# A minibinder against a 3'-5' exoribonuclease Rv2179c-like domain

The target was a 3'-5' exoribonuclease Rv2179c-like domain-containing protein.

Target sequence: MTANIMLDIETLGTVICQIGAVYFDWTGKTGETFLVNINIKSCLDKGLEIRYRELKFWLENKNRITWDKNTIPLTYAMEKLTAFCKIEEKTCVWSHYYDLEILDIACQKLGQELPFHYSRWKDIRTLLFLSGFKREKGDVDPKTHNALDDCLYQVEYCCKAYSRLVGEKKGEKDGRI

Starting binder sequence: MTKEEVAAFLDLIASNLPEGVRIRIRDDDDDDDADGLWLHIESSDDFDKVFAELRRLLTDPEFMAELRRRAR

In silico complex, binder last:
């Protein structure tokens, strides 16, 4: 039984291109996975917008695009994500804050609630900050921008950060003074 | 890119995009940098076709030279 969900999205501003998610536990074991590509026009039709910087990035990095085929409409993607998050479960949903903000904007445009209650959400960057864990620059980043692959990478380093945090708490009790 | 460069880009590509595509710029008034601009795109066509054409133009040396000339 997994205790957590890792979530990651690929965006063009507030337009959502891809959603990835995976169940995981703090040993690094992963479970059920989720990956959907989202029809960009369906986002634009709801009034979501493209930030020029992100458009420029993707146009310049075309070999890293993984979300442009086999797309589904935004509304259907959100229904599938809600089902994946299994609303009645009390698992934590981990992501960057930016991903939460973009999901919230999209749900507002759709007139629906988030796929998960706010109380389940947890911030990856806060975990890294509290643990003192530091990723090595560039060495472990995926070469493609695939939201599920990014989730798997984030699980890996978040589990390391968590282990460091738990180990520091034990040491802190011994060496407080 | 500056805002002038983005404006020249959008003006130059308007004649190269499929008919029925419109691009509107929204500026939040807090930044001179074009990287902060928001694009509202309306299209009757699949966005994949629009995206592919934008990518083709941005990799065309003659188009990019003309863009930079107009943005000056």
């Amino acid at each position: 039984m997994t205790a957590n969900i890792m979530l990651d999205i690929e965006t063009l501003g507030t337009v959502i291109c891809q959603i990835g998610a995976v169940y995981f536990d703090w040993t690094g074991k992963t479970g059920e996975t989720f990956l959907v590509n989202i029809n960009i026009k369906s986002c634009l039709d709801k009034g979501l917008e493209i930030r020029y910087r992100e458009l420029k990035f993707w146009l310049e990095n075309k070999n890293r695009i993984t979300w442009d085929k086999n797309t589904i409409p935004l509304t259907y993607a959100m229904e599938k994500l809600t089902a994946f998050c299994k609303i009645e479960e009390k698992t934590c949903v981990w992501s960057h804050y930016y991903d939460l903000e973009i999901l919230d904007i999209a749900c507002q445009k759709l007139g629906q609630e988030l796929p998960f209650h706010y109380s389940r959400w947890k911030d990856i960057r806060t975990l890294l900050f509290l643990s003192g864990f530091k990723r090595e620059k560039g060495d472990v980043d995926p070469k493609t921008h695939n939201a599920l692959d990014d989730c798997l990478y984030q699980v890996e380093y978040c589990c390391k950060a968590y282990s460091r945090l738990v180990g520091e708490k034990k040491g802190e009790k011994d060496g407080r003074i | 890119m500056t805002k002038e460069e983005v404006a020249a880009f959008l003006d130059l590509i308007a004649s190269n995009l499929p008919e029925g595509v419109r691009i509107r710029i929204r500026d939040d008034d807090d930044d001179d940098d074009a990287d902060g601009l928001w694009l509202h795109i309306e299209s009757s066509d699949d966005f994949d076709k629009v995206f592919a054409e934008l990518r083709r133009l941005l990799t065309d040396p003659e188009f990019m030279a003309e863009l930079r000339r107009r943005a000056r």

All structures and effects described here were computed rather than measured, and real binding may differ.

## Position 39 in the binder's second strand

The first replacement, L39R, was expected to hurt binding. In the parent sequence, Leu39 formed a main-chain hydrogen bond with the target's Ile50 and laid its side chain against the target's Tyr52. With arginine there, the binder could no longer be placed reliably on the target. A long, charged side chain was probably a poor substitute for a compact hydrocarbon next to an aromatic ring.

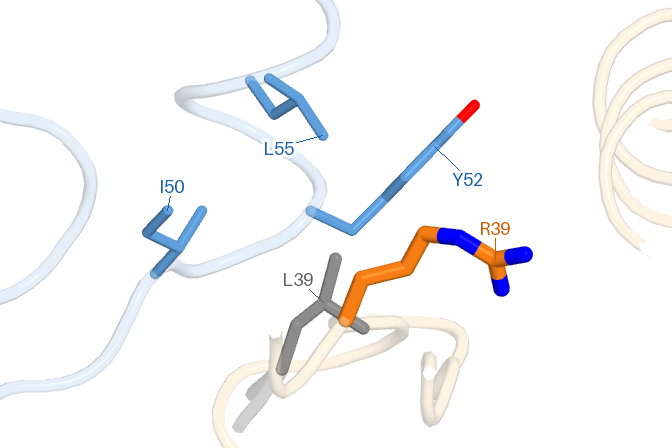
L39R beside the target's Ile50, Tyr52 and Leu55, with the old side chain in gray, the new one in orange and target residues in blue. Here and below, any dashes link polar atoms that lie close in one sampled model; the text goes by what most predictions agree on, which may be fewer bonds.

L39Y was also predicted to be harmful, and it too left the binding arrangement uncertain. Tyrosine offered a largely nonpolar surface, but its flat, rigid ring differs greatly from the branched tip of leucine. The site beside the target's Tyr52 therefore seemed sensitive to shape as well as polarity.

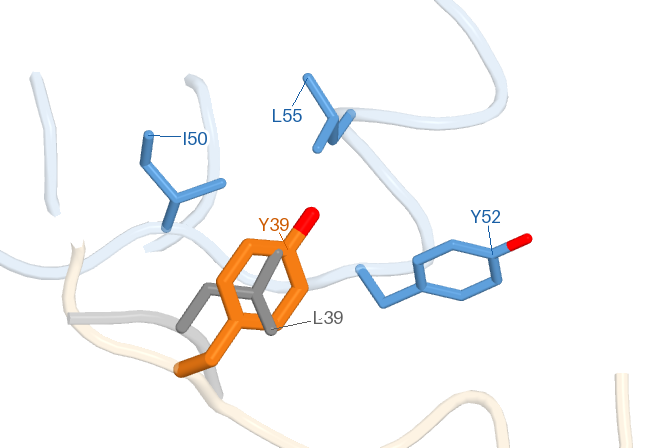
L39Y with the target's Ile50, Tyr52 and Leu55.

## The face of the second helix

R55M was expected to leave affinity about the same. The binder's Arg55 had rested against the target's Lys62. Methionine kept that contact and also reached the target's Leu59 and Ile65, while the binder's Leu39 lost touch with Tyr52. Removing a positive charge beside a lysine and adding nonpolar contact might look attractive, but together they brought no net gain, and arginine stayed.

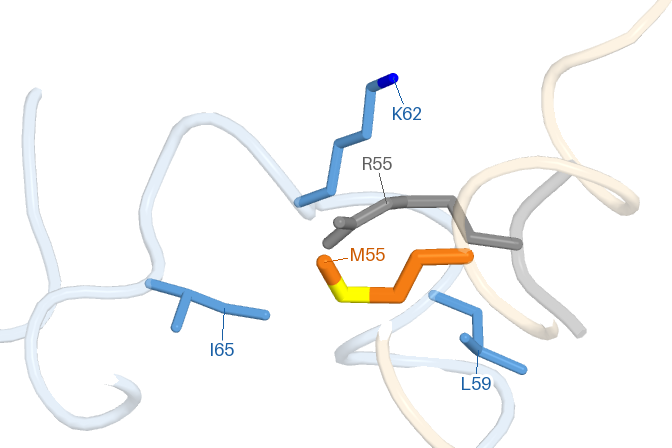
R55M with the target's Leu59, Lys62 and Ile65.

The conservative R55K was predicted to be harmless, though no improvement, and was not adopted. Lysine lay against the target's Lys62 much as arginine had. Arginine, methionine and lysine all have long, flexible stems, which suggested that this stem mattered more than the charge at its end.

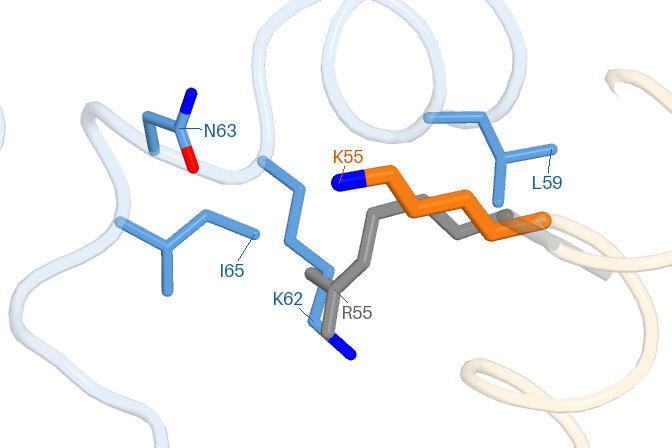
R55K with the target's Leu59, Lys62, Asn63 and Ile65.

Little change in affinity was expected from F51W. The binder's Phe51 sat in a hydrophobic patch formed by the target's Leu55, Trp58, Leu59 and Ile65. Tryptophan extended to Leu12 and Trp67 but gave up Trp58, and the binder's Leu39 and Leu54 lost their contacts with Tyr52 and Leu59, respectively. The larger ring apparently traded one set of contacts for another, so the starting design remained the parent sequence.

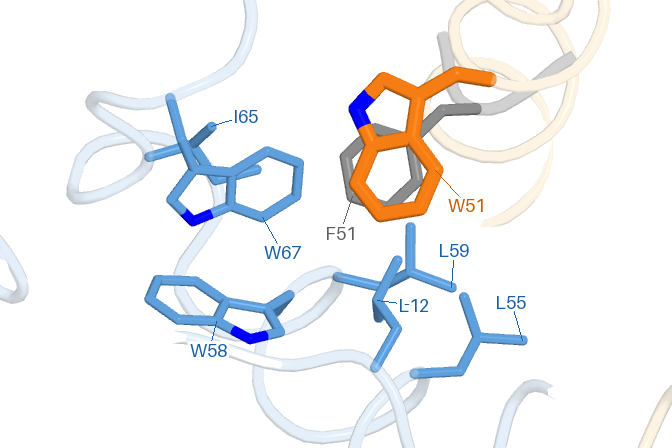
F51W among the target's Leu12, Leu55, Trp58, Leu59, Ile65 and Trp67.

## Along the second strand and the first helix

L37Y was expected to enhance affinity greatly. Leucine and tyrosine made the same main-chain hydrogen bond to the target's Tyr52, so contacts at the site itself did not explain the gain. Elsewhere, the binder's Leu10 came to rest on Tyr52, and its Asp31 formed salt bridges with the target's Arg51 and Arg53. The ring may have acted indirectly, by adjusting how the first helix and the acidic loop were presented. This variant became the parent sequence.

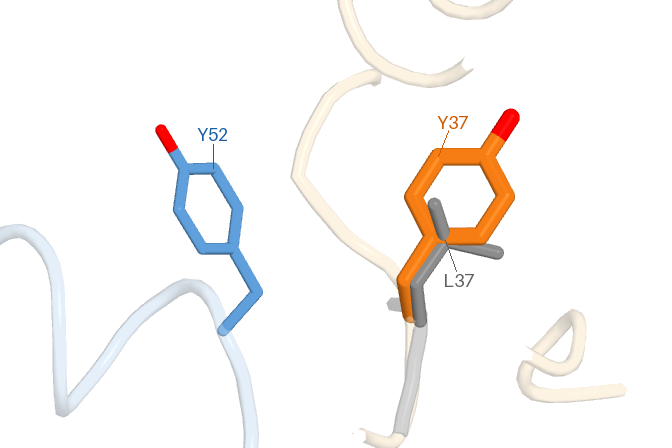
L37Y next to the target's Tyr52.

On that background, L39F was predicted to be very harmful. Leu39 now touched both Ile50 and Tyr52 of the target, in addition to its main-chain bond, whereas the phenylalanine variant had no dependable bound structure. Since phenylalanine lacks a hydroxyl, that group alone was unlikely to account for the earlier result with tyrosine. Ring bulk was the more plausible common cause.

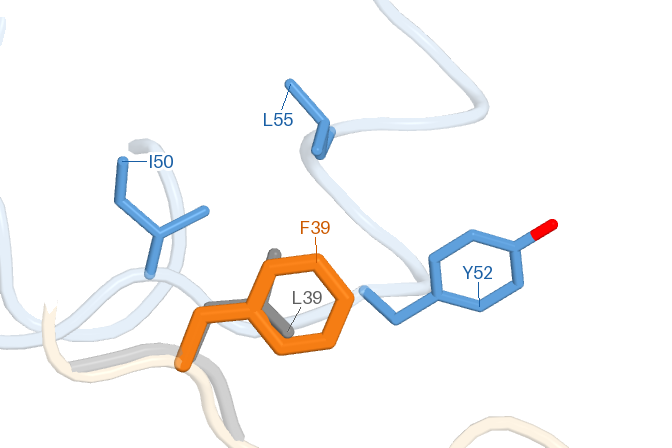
L39F with the target's Ile50, Tyr52 and Leu55.

H40T was expected to reduce affinity sharply. The binder's His40 only grazed the target's Gly47 and Glu49, and threonine still brushed Glu49. The larger losses lay along the same strand: Leu39 left the target's Tyr52, Ile41 left its Leu44, and Ser43 lost a hydrogen bond to its Lys41. Threonine generally suits strands, yet here it seemed to shift how this one met the target.

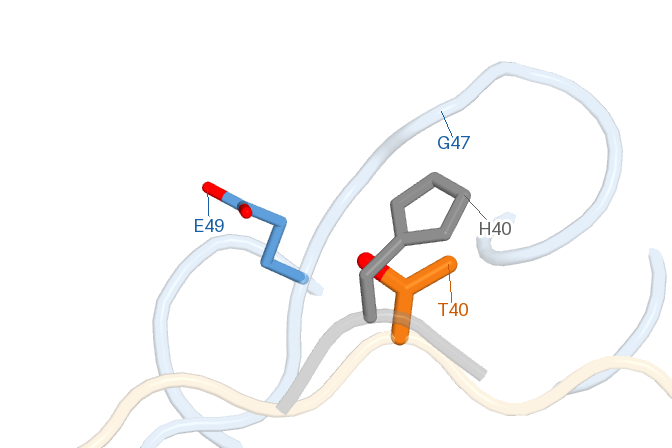
H40T near the target's Gly47 and Glu49.

A large loss of affinity was also predicted for E4A, in the binder's first helix. Neither glutamate nor alanine made lasting contact with the target, although the binder's Asp33 slipped away from Arg53 and its Leu39 from Tyr52. An effect on the binder's own structure or overall charge was possible, but the contacts gave no clear cause.

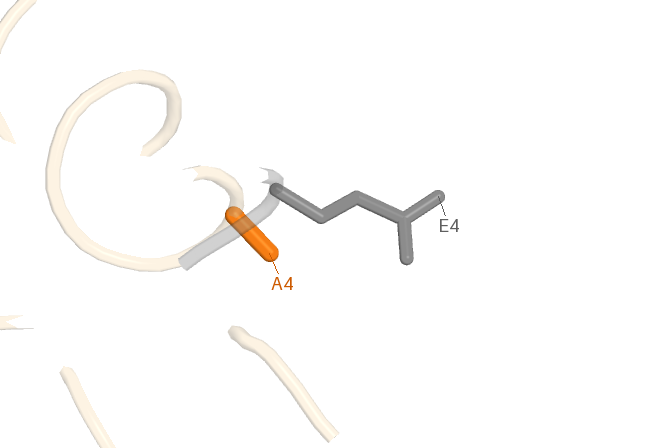
E4A, with no target residue close enough to be drawn.

S43F was expected to hurt badly. Ser43, in the binder's second strand, had been joined to the target's Lys41 by a hydrogen bond involving the backbone, and with phenylalanine the complex became ill defined. Such a bond needs a close approach, which a bulky ring may have prevented. The parent sequence still carried only L37Y.

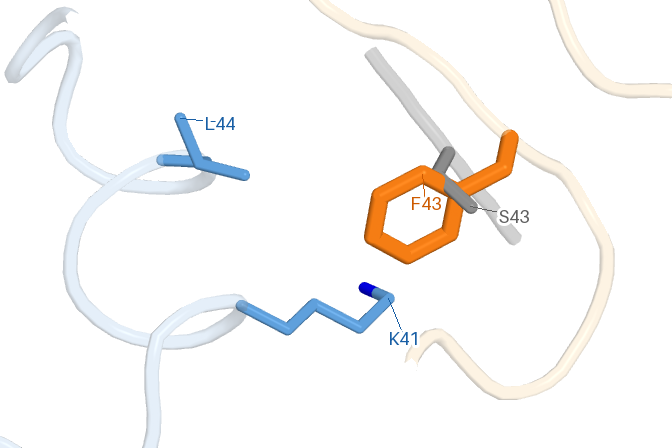
S43F beside the target's Lys41 and Leu44.

## Around the target's Tyr52

L54W was predicted to be very helpful. In the binder's second helix, Leu54 had touched only the target's Leu59, whereas tryptophan spanned Tyr52, Leu55 and Leu59. The binder's Phe47 also gained contact with Leu55, and its His40 settled against Glu49. Some contacts lapsed: the binder's Phe9 with Tyr52, Asp31 with Arg51, and Leu58 with Leu59. The broad indole ring probably outweighed these losses by covering hydrophobic surface that leucine could not reach. The replacement joined L37Y in the parent sequence.

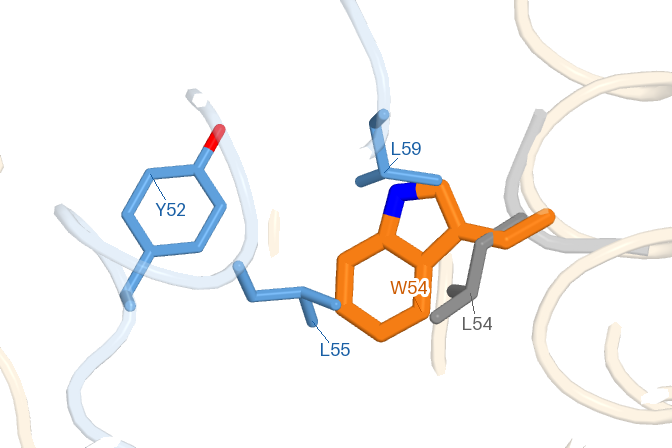
L54W against the target's Tyr52, Leu55 and Leu59.

With L39T, affinity was expected to fall steeply. No trustworthy complex emerged to replace the one in which Leu39 nestled against the target's Ile50 and Tyr52. Threonine is shorter and more polar, and may have left that space underfilled. Charged, aromatic and small polar residues had all fared worse than leucine, pointing to a close requirement for its size and shape.

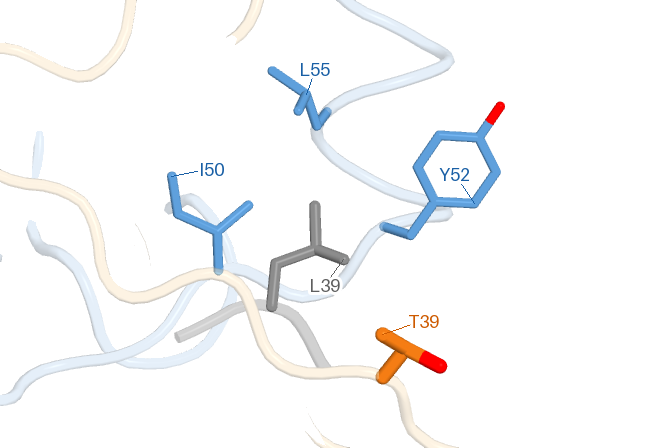
L39T, laid onto the earlier design's pose, with the target's Ile50, Tyr52 and Leu55.

L10K was predicted to do serious harm. Leu10 reached from the binder's first helix to the target's Tyr52, and the lysine variant could not be positioned with any certainty. Lysine probably introduced a charge into a nonpolar cluster, which could have disturbed both the interface and the binder's own packing.

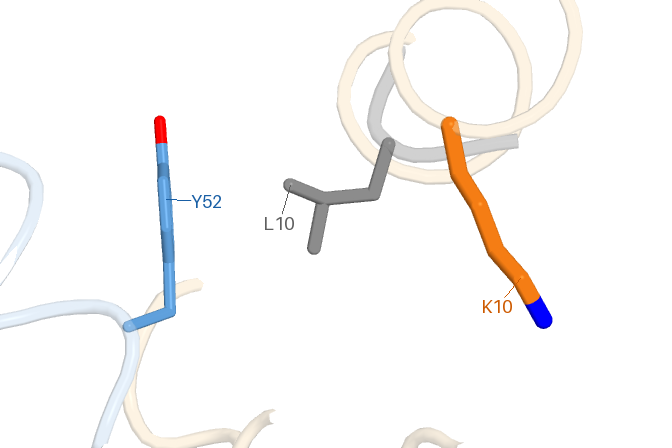
L10K, laid onto the earlier design's pose, near the target's Tyr52.

## The acidic loop and its adjoining strand

D28N was expected to reduce affinity substantially. The binder's Asp28 formed a salt bridge with the target's Arg51, while asparagine, similar in size but neutral, held no steady contact. The binder's Phe9 regained Tyr52 and its Asp35 made a main-chain bond to Arg53, without making up the difference. The near match in shape suggested that the negative charge was what counted.

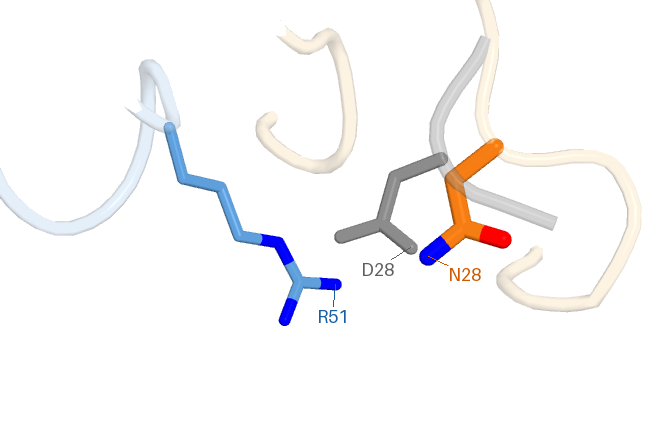
D28N near the target's Arg51.

Y37N was predicted to hurt severely. The binder's Tyr37 bonded to the target's Tyr52 through its main chain, which asparagine could in principle also do, yet the variant yielded no credible docking arrangement. Tyrosine had outperformed leucine, and asparagine now fared poorly, consistent with a large, mostly nonpolar side chain supporting this part of the strand.

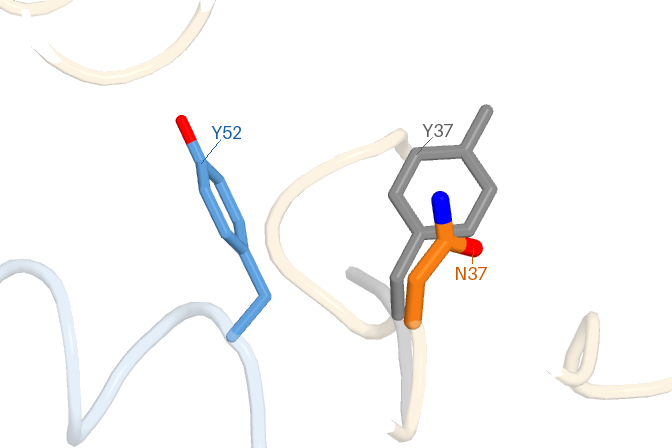
Y37N next to the target's Tyr52.

For D35S, a large drop in affinity was expected. The binder's Asp35 lay against the target's Tyr52 and Arg53 and formed a salt bridge with Lys56. Serine stayed against Arg53 and added hydrogen bonds to it, but lost the other partners. The binder's Phe9 gained contact with Tyr52 as Leu10 lost it, Asp28 parted from Arg51, and Asp33 no longer leaned on Arg53. Neutral hydrogen bonds apparently could not replace charge pairing on this basic surface.

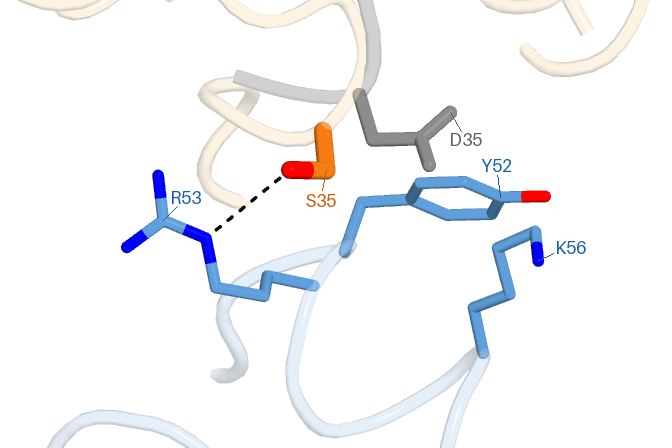
D35S with the target's Tyr52, Arg53 and Lys56.

## The interface as a whole

The best design was L37Y+L54W. It was predicted to bind far better than the starting design, with a confidently modelled interface.

Final binder sequence: MTKEEVAAFLDLIASNLPEGVRIRIRDDDDDDDADGYWLHIESSDDFDKVFAEWRRLLTDPEFMAELRRRAR

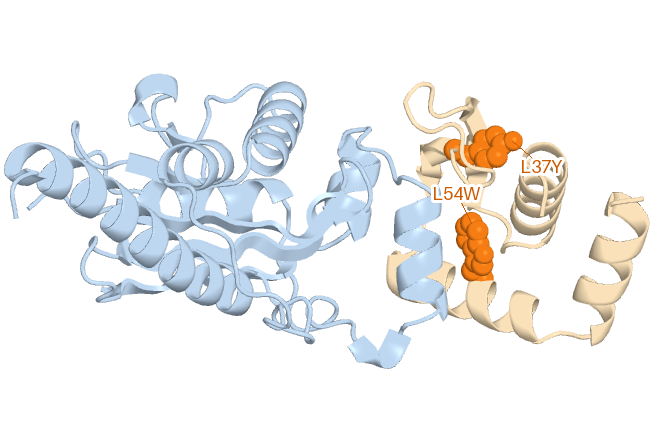
The final complex, with the target in pale blue, the binder in pale orange and the side chains that differ from the start as orange spheres.

The predictions favored a binder strand paired with the target's Ile50 and Tyr52 through the main chain of positions 39 and 37. Along it, they preferred tyrosine at 37, leucine at 39, histidine at 40 and a small serine at 43. The binder's Trp38 covered the target's Gly13, Thr14 and Glu49 through Arg51, although it was never varied.

The target's hydrophobic surface at Tyr52, Leu55, Trp58 and Leu59 was best matched by the binder's Leu10, an aromatic ring at 51 and tryptophan at 54. Position 55 accepted any of the long side chains tried. The target's Arg51, Arg53 and Lys56 favored an acidic loop, notably Asp28 and Asp35, while its Glu49 paired with the binder's Arg26.

The changes to avoid, by these predictions, were replacing Leu39, adding bulk at 43, placing a charge at 10 or a small polar residue at 37, and neutralizing Asp28 or Asp35. Even residues with little or no target contact, such as the binder's Glu4 and His40, were not safe to treat as interchangeable.